# Side-chain swaps in a minibinder against toxin Y4kP

The target was the bacterial toxin Y4kP.

Target sequence: MQVKWTAKAVADLQAIRRHIEQDKALAARKLVLRIIRLIEEDLTHQPGMGRPGRKQGTRELVISGTPYFVPYLVRGSQLVIIRVLHGAMQWPAEPGNVEG

Starting binder sequence: MSKEKREEDRDLLHDINQEMAFKYGMKLKNAPKSKHREILTEIYKEVLKEARKKKIDPEQTQESGKKFLVNMLKFAGNKEITAKEVEKLVAALN

Structure prediction before any mutation:
């Protein structure tokens, strides 16, 4: 499967690096790389490994050992990575709307 | 206020809250519960600063902040600070 990262998902990864990197630059880089590898190497081969998502038509991959989860969807042969969110976040941002 | 402005402010607040969760989530979880009110105060002050900089509606900022701080406490495993106490904390800082 081909992976398509939304602009917001890319920005989420950058924010993770920025905030962790203030104190632990190496750990931040390793975490981001681990998330990318899990998606591009594992999720692409088993796109059903996430749980059913809160937004209808999506799934959510929980990143083990971290507070992060990744809402995604499968569109044809594409795996679309919507966001990389902290577990304390409300998702969707408001009930019934992830497009806005 | 227009529907478009309300939706834009909601999206901006969601992103501000995500930044706060990234920045403070583990600090809150790793801190003793006796420090949690202090850390929540620090978080909401920063939310207010960012929201004012972006000219976000103050009422939406307060409502979003109350819900977000409750969620941060759930993430940190604090069952001692109630939603009503969070409401009082947020009200005191506006």
């Amino acid at each position: 499967m081909q992976v398509k990262w939304t602009a917001k998902a890319v920005a989420d990864l950058q924010a993770i690096r920025r905030h962790i990197e203030q104190d632990k630059a190496l750990a931040a880089r390793k975490l981001v790389l681990r998330i990318i590898r899990l998606i591009e190497e594992d999720l692409t081969h088993q796109p059903g490994m996430g749980r059913p998502g809160r937004k209808q038509g999506t799934r959510e991959l929980v990143i083990s050992g971290t507070p992060y989860f990744v809402p995604y969807l499968v569109r044809g042969s594409q795996l679309v990575i919507i966001r990389v969110l902290h577990g304390a976040m409300q998702w969707p941002a408001e009930p019934g709307n992830v497009e806005g | 206020m227009s529907k478009e402005k309300r939706e834009e402010d909601r999206d901006l607040l969601h992103d501000i809250n995500q930044e706060m969760a990234f920045k403070y989530g583990m600090k809150l979880k790793n801190a003793p519960k006796s420090k949690h009110r202090e850390i929540l105060t620090e978080i909401y002050k920063e939310v207010l600063k960012e929201a004012r900089k972006k000219k976000i509606d103050p009422e939406q900022t307060q409502e979003s902040g109350k819900k977000f701080l409750v969620n941060m406490l759930k993430f940190a495993g604090n069952k001692e600070i109630t939603a009503k106490e969070v409401e009082k904390l947020v009200a005191a800082l506006n």

Every structure described here, and every gain, loss or lack of change in binding, was computed rather than measured.

## p.His14Trp

In the binder's first helix, His14 lay against target Met89 and Ala93 and hydrogen-bonded to the backbone of target Gln90. With tryptophan in its place, predicted binding was essentially unchanged. The larger ring added contact with target Arg83 and Leu85 but gave up the hydrogen bond, and the two effects may have cancelled. The starting design remained the parent, the best so far and the base for the next swap.

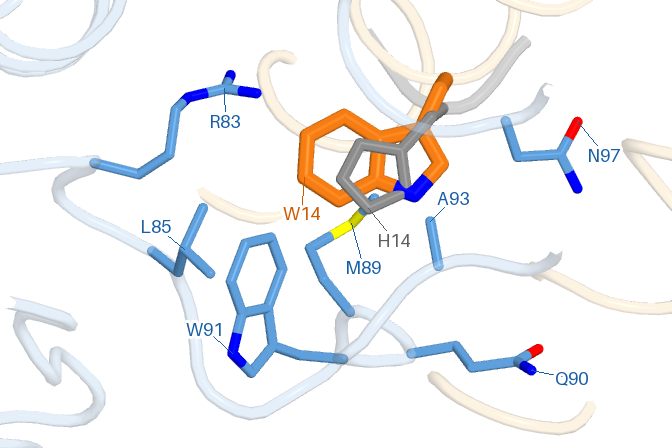
The p.His14Trp swap, with the old side chain in gray, the new one in orange and target residues in blue, including Arg83, Leu85, Met89, Gln90 and Ala93. Each close-up shows one of several predicted models, with close polar atoms joined by dashes; the description keeps to bonds found in a majority of the models.

## p.Ala21Ser

Binder Ala21, further along the first helix, rested its methyl group on target His86. The serine design was predicted to bind far worse and was dropped. No reliable bound arrangement emerged, so there were no new contacts to inspect. A hydroxyl may have been costly in a snug spot with no partner for it.

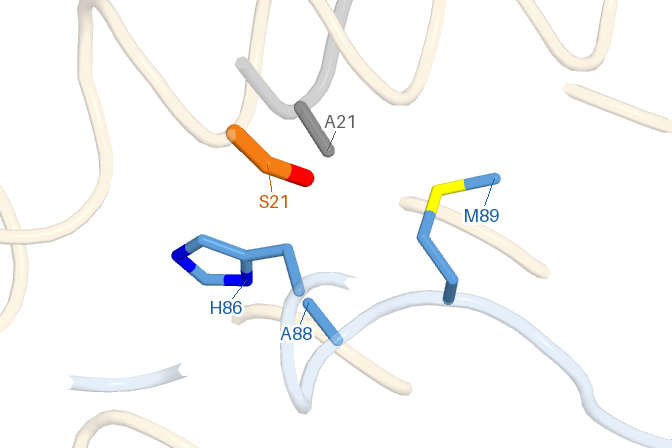
The p.Ala21Ser swap near target His86, Ala88 and Met89.

## p.Lys23Ser

Lys23 of the same binder helix leaned on His19 in a target helix. Shortening it to serine reduced predicted binding, and the parent stood. The complex could not be modelled with confidence, but serine plausibly lacked the long carbon chain with which lysine had covered the histidine ring.

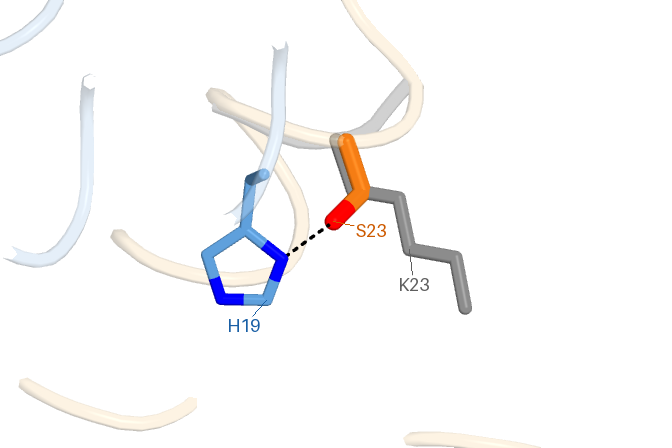
The p.Lys23Ser swap beside target His19.

## p.Gln18Asn

Binder Gln18, in the first helix, hydrogen-bonded to target Asp12 and to the backbone of target Val84 and His86, while lying against Leu85 and Met89 of that same loop. Asparagine kept the amide but removed a methylene. Predicted affinity rose, and this design became the parent.

Asn18 kept all the same partners, and the differences appeared around it. Binder Asp15 gained a salt bridge to target Lys8, while binder Phe22 left target His19 and picked up target Asp12 and Leu85. The shorter amide probably let the helix settle more favorably without sacrificing its hydrogen bonds.

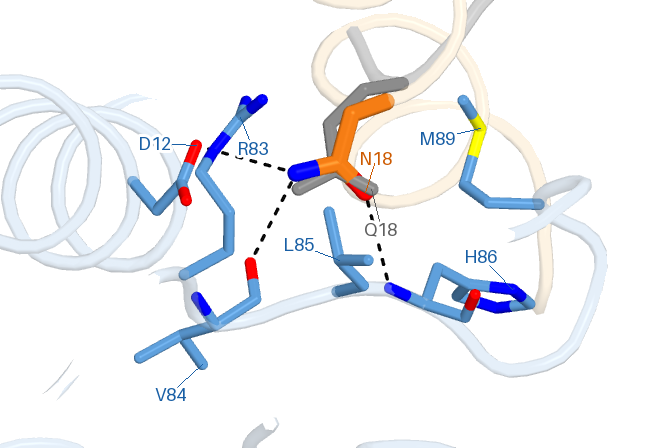
The p.Gln18Asn swap among target Asp12, Val84, Leu85, His86 and Met89.

## p.Ala21Met

This swap put a long, flexible, nonpolar side chain where binder Ala21 met target His86. Predicted binding was much weaker, with no dependable placement on the target, and alanine stayed. Methionine was probably too large for the gap. Together with the serine result, this suggested a site that needed both small size and nonpolar character.

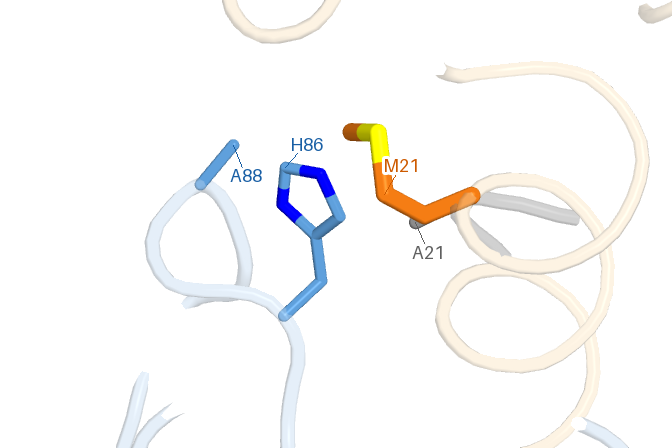
The p.Ala21Met swap near target His86 and Ala88.

## p.His14Glu

In the Asn18 parent, binder His14 touched target Leu85, Met89, Trp91 and Ala93 and still bonded to the Gln90 backbone. Glutamate was expected to hurt badly and was not carried forward. The model gave no trustworthy complex. A likely cause was the exchange of a flat ring for a charged group on a largely hydrophobic patch, where shedding water would be expensive.

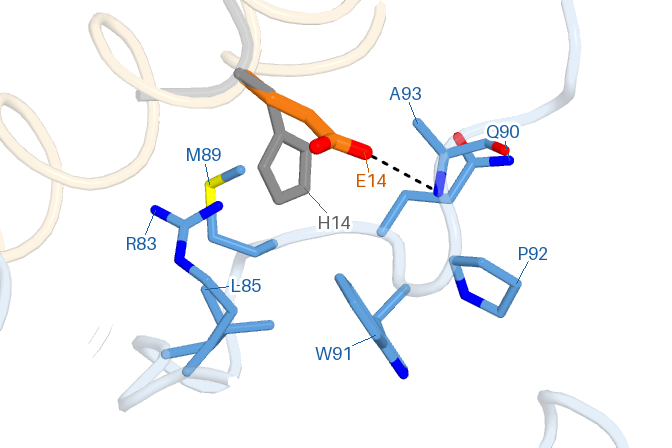
The p.His14Glu swap facing target Leu85, Met89, Gln90, Trp91 and Ala93.

## p.Asp15Phe

From the first helix, binder Asp15 formed salt bridges with target Lys8 and Arg83. On replacement by phenylalanine, predicted affinity fell sharply, and the parent was kept. The binder's position became uncertain. An uncharged ring could not have replaced either salt bridge, and its bulk may also have crowded this polar site.

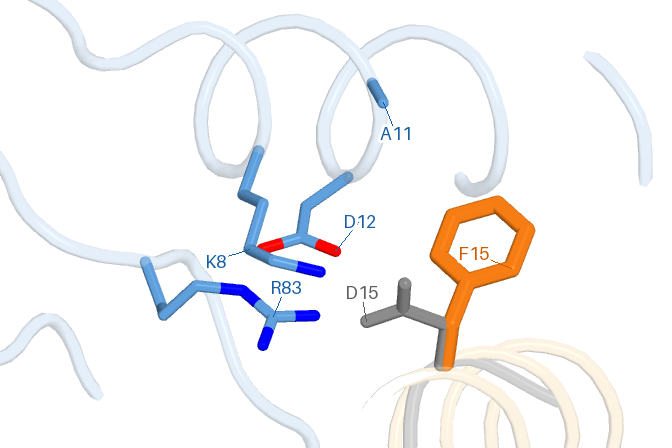
The p.Asp15Phe design laid onto the parent's pose, with target Lys8, Ala11, Asp12 and Arg83.

## p.Lys23Asn

Binder Lys23, still in contact with target His19, was changed to asparagine. This design was predicted to bind worse and was set aside. Asn23 both touched and hydrogen-bonded to the histidine, but binder Glu19 lost its own bond and contact with that ring. Binder Asp15 also came close to the like-charged target Asp12, from which binder Phe22 withdrew. The new bond seemed merely to displace an existing one, and neither short polar residue tried here had matched lysine.

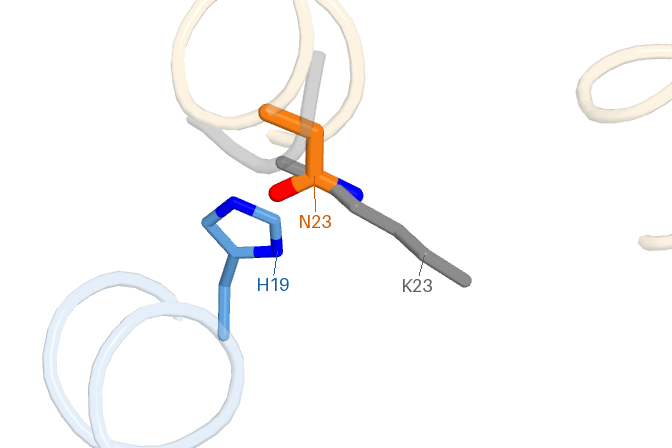
The p.Lys23Asn swap next to target His19.

## p.Met72Ile

Met72, in the binder's third helix, only grazed target Ala88 in this parent. Branched isoleucine left predicted binding about where it was, so methionine was retained. Ile72 brushed the same alanine just as lightly, which suggested that the shape of the hydrophobic side chain mattered little at this edge.

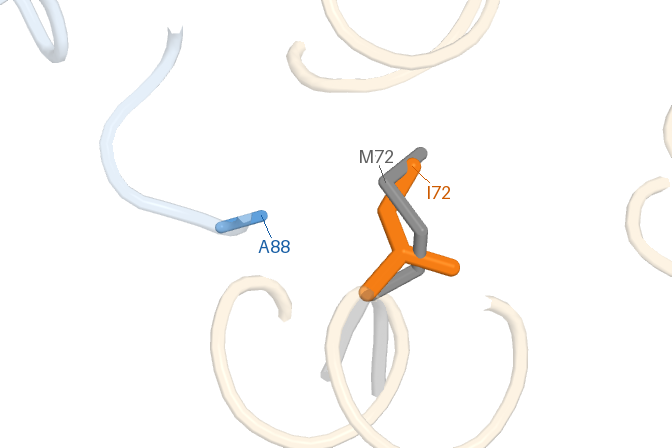
The p.Met72Ile swap near target Ala88.

## p.Phe75Trp

One turn along the third helix, binder Phe75 sat against target loop residues Pro67 and His86. Tryptophan improved predicted binding, and the design carrying Asn18 and Trp75 became the parent. The indole kept those contacts and extended over target Gly87 and Ala88, although binder Arg10 lost touch with target Glu94. Such small residues leave a loop's surface accessible, and covering it probably supplied the gain.

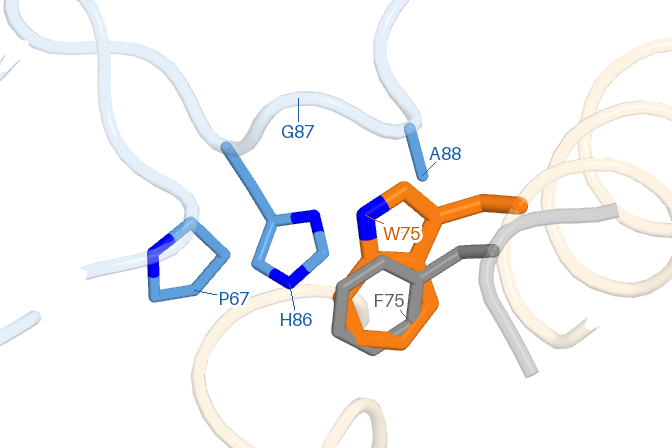
The p.Phe75Trp swap against target Pro67, His86, Gly87 and Ala88.

## p.Phe22Tyr

Binder Phe22, in the first helix, was enclosed by Asp12, Ala15 and Ile16 of a target helix and by target loop residues Tyr68, Leu85 and His86. Tyrosine added only a hydroxyl, yet predicted binding was greatly reduced, and phenylalanine stayed. No convincing bound structure was obtained. The pocket presumably had neither room nor a well-placed partner for an oxygen at the ring's tip.

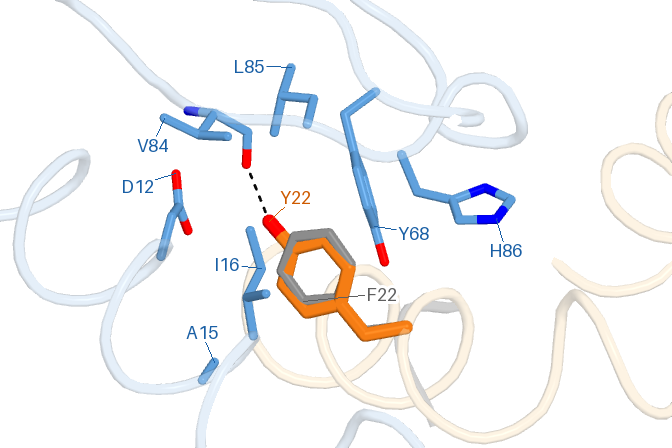
The p.Phe22Tyr swap surrounded by target Asp12, Ala15, Ile16, Tyr68, Leu85 and His86.

## p.Phe68Pro

Phe68 reached from the binder's third helix to target Met89. With proline there, predicted affinity dropped steeply, and the swap was discarded. The modelled complex was unreliable. Proline lacks the backbone NH that a helix needs, so damage to the binder's fold could have mattered as much as losing the aromatic contact.

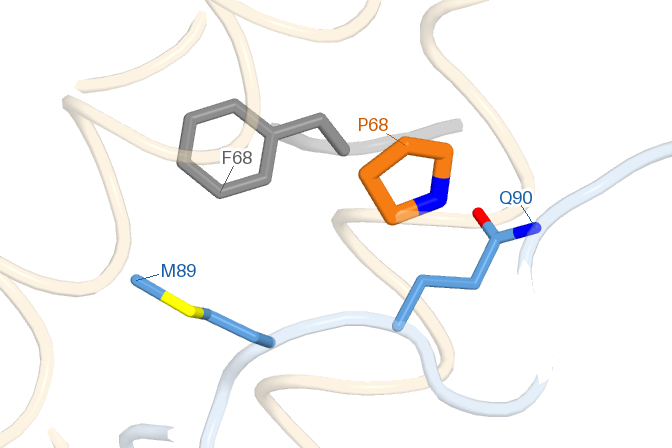
The p.Phe68Pro swap near target Met89 and Gln90.

## p.Asn18Tyr

Binder Asn18 linked target Asp12 and the Val84 and His86 backbone through hydrogen bonds, beside target Leu85 and Met89. The tyrosine design was predicted to bind much worse, leaving the parent in place. It found no well-defined position on the target. A bulky phenol was unlikely to fit where even glutamine had done less well, or to reproduce an amide's compact pairing of donor and acceptor.

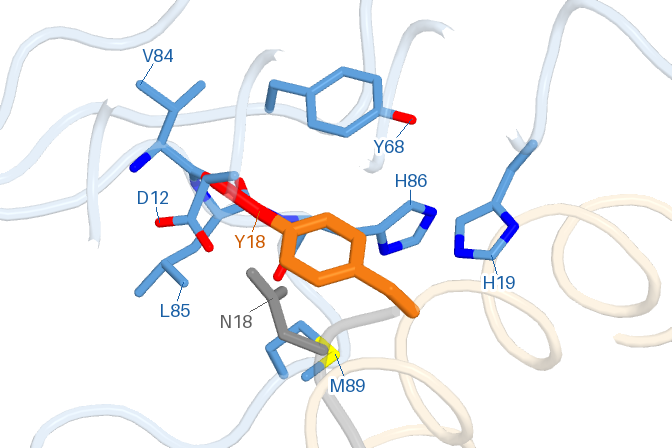
The p.Asn18Tyr swap amid target Asp12, Tyr68, Val84, Leu85, His86 and Met89.

## p.Trp75Met

Binder Trp75 covered target Pro67, His86, Gly87 and Ala88. Methionine made no appreciable difference to predicted binding, and tryptophan was kept. Met75 lost Pro67 but held the rest of that loop surface. Elsewhere, binder Arg10 formed a salt bridge with target Glu94, and target Leu85 gained contact with binder His14 while losing binder Phe22. Reaching Gly87 and Ala88 seemed more important than aromaticity, although these other shifts may have compensated.

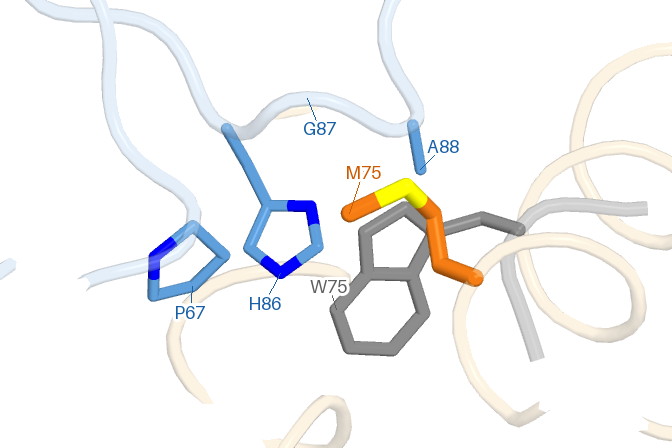
The p.Trp75Met swap with target Pro67, His86, Gly87 and Ala88.

## p.Asp15His

Histidine was tried in place of binder Asp15, the salt-bridge partner of target Lys8 and Arg83. Predicted binding was weaker, so aspartate remained. His15 made only glancing contact with target Ala11, Asp12 and Arg83. Binder His14 gained a hydrogen bond to that arginine, while binder Phe22 lost contact with target Asp12. A polar but mostly neutral ring apparently could not stand in for the negative charge.

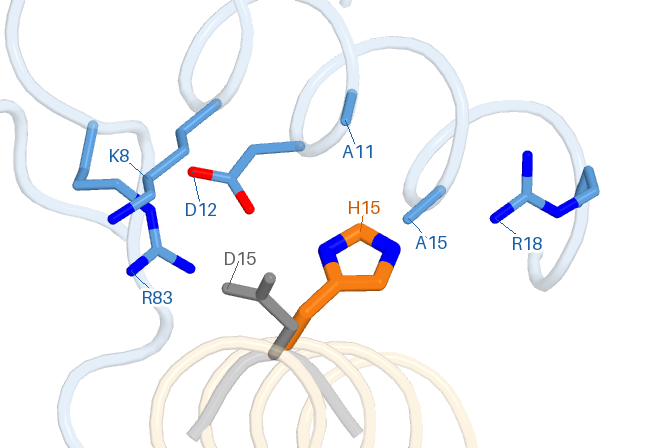
The p.Asp15His swap near target Lys8, Ala11, Asp12 and Arg83.

## p.Arg6Gln

Arg6, early in the binder's first helix, had no persistent contact with the target. Predicted binding was effectively unchanged by glutamine, and the swap was not adopted. Gln6 found no lasting partner either, as expected for a position outside the interface.

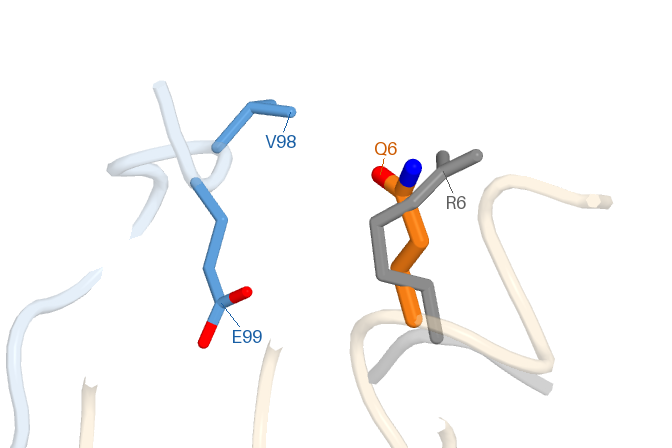
The p.Arg6Gln swap with target Val98 and Glu99.

## p.His14Trp with Asn18 and Trp75

Tryptophan was tried again at binder position 14, where the parent's histidine touched target Met89 and Ala93 and bonded to the Gln90 backbone. It was expected neither to help nor to hurt, and the parent stood. This time Trp14 kept the hydrogen bond and added target Arg83, Leu85 and Trp91. The contacts did not explain the lack of gain, and they showed that a lost bond could not be the whole explanation for tryptophan's results.

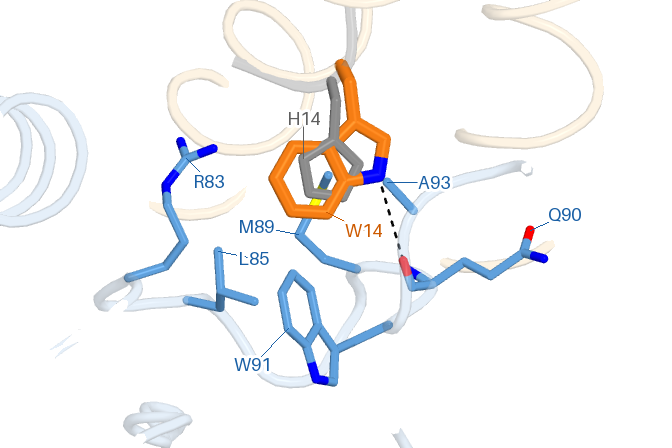
The p.His14Trp swap among target Arg83, Leu85, Met89, Gln90, Trp91 and Ala93.

## p.His14Phe

Phenylalanine replaced the same binder histidine, removing any means of side-chain hydrogen bonding to target Gln90. Predicted binding was stronger, and this design became the parent. Phe14 lay against target Arg83, Leu85, Met89, Trp91 and Ala93, and binder Arg10 regained contact with target Glu94. A fully nonpolar ring probably suited this patch better than histidine or glutamate. Tryptophan had reached the same residues without benefit, so its extra bulk may have carried a cost.

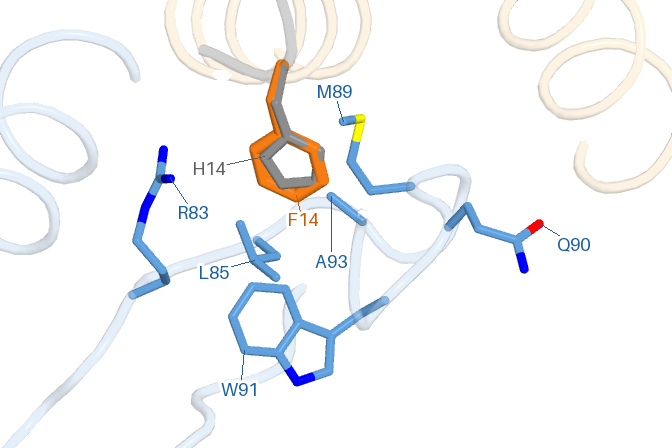
The p.His14Phe swap against target Arg83, Leu85, Met89, Trp91 and Ala93.

## p.Asp15Glu

Binder Asp15 still bridged target Lys8 and Arg83, and glutamate offered the same charge on a longer arm. Predicted affinity fell, and the swap was not kept. Glu15 held Arg83 but lost Lys8 and approached the negatively charged target Asp12. Binder Asn18 also lost its bond to the target Val84 backbone, and binder Glu19 its contact with target Ala15. The site appeared to need a carboxylate at aspartate's reach, not just a negative charge.

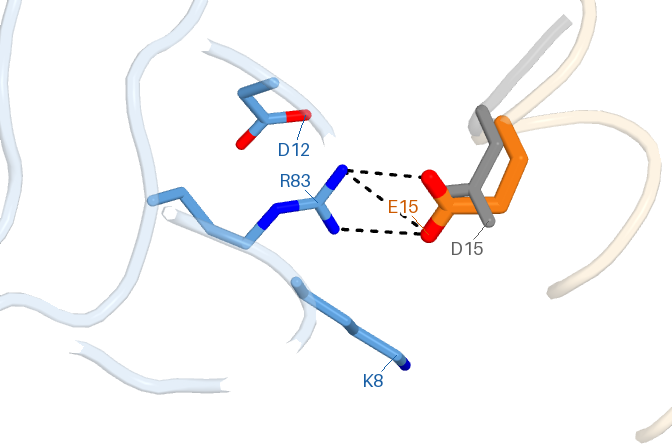
The p.Asp15Glu swap with target Lys8, Asp12 and Arg83.

## The resulting design

The best design combined p.Gln18Asn, p.Phe75Trp and p.His14Phe. It was predicted to bind far better than the starting design, and its interface was modelled with confidence.

Final binder sequence: MSKEKREEDRDLLFDINNEMAFKYGMKLKNAPKSKHREILTEIYKEVLKEARKKKIDPEQTQESGKKFLVNMLKWAGNKEITAKEVEKLVAALN

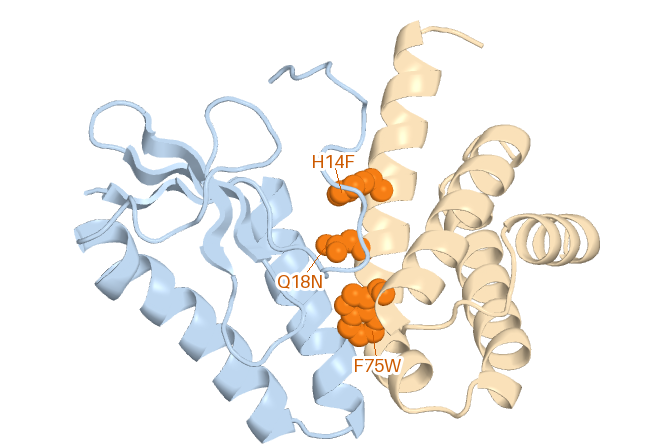
The whole final complex, with the target in pale blue, the binder in pale orange and the side chains that differ from the start as orange spheres.

## What the predictions favored against Y4kP

The binder's first helix carried most of the interface, lying against a target helix and the loop that included Arg83 to Glu94. The predictions favored phenylalanine at binder position 14 on the patch around target Met89, a short amide at 18 bonding to target Asp12 and the loop backbone, and aspartate at 15 between target Lys8 and Arg83. They also favored alanine at 21 against target His86, phenylalanine in the pocket at 22, and lysine over short polar residues at 23. Binder Arg10, Asn17 and Glu19 made further contacts but were never varied.

In the binder's third helix, the predictions favored a nonpolar side chain at 75 that reached target Gly87 and Ala88, with tryptophan and methionine about equal. Position 72 tolerated isoleucine, and position 6, away from the interface, tolerated glutamine. The changes to avoid, on these predictions, were an acid at binder position 14, a longer or uncharged residue at 15, a bulky ring at 18, added size or polarity at 21, a hydroxyl on the ring at 22, and proline at 68.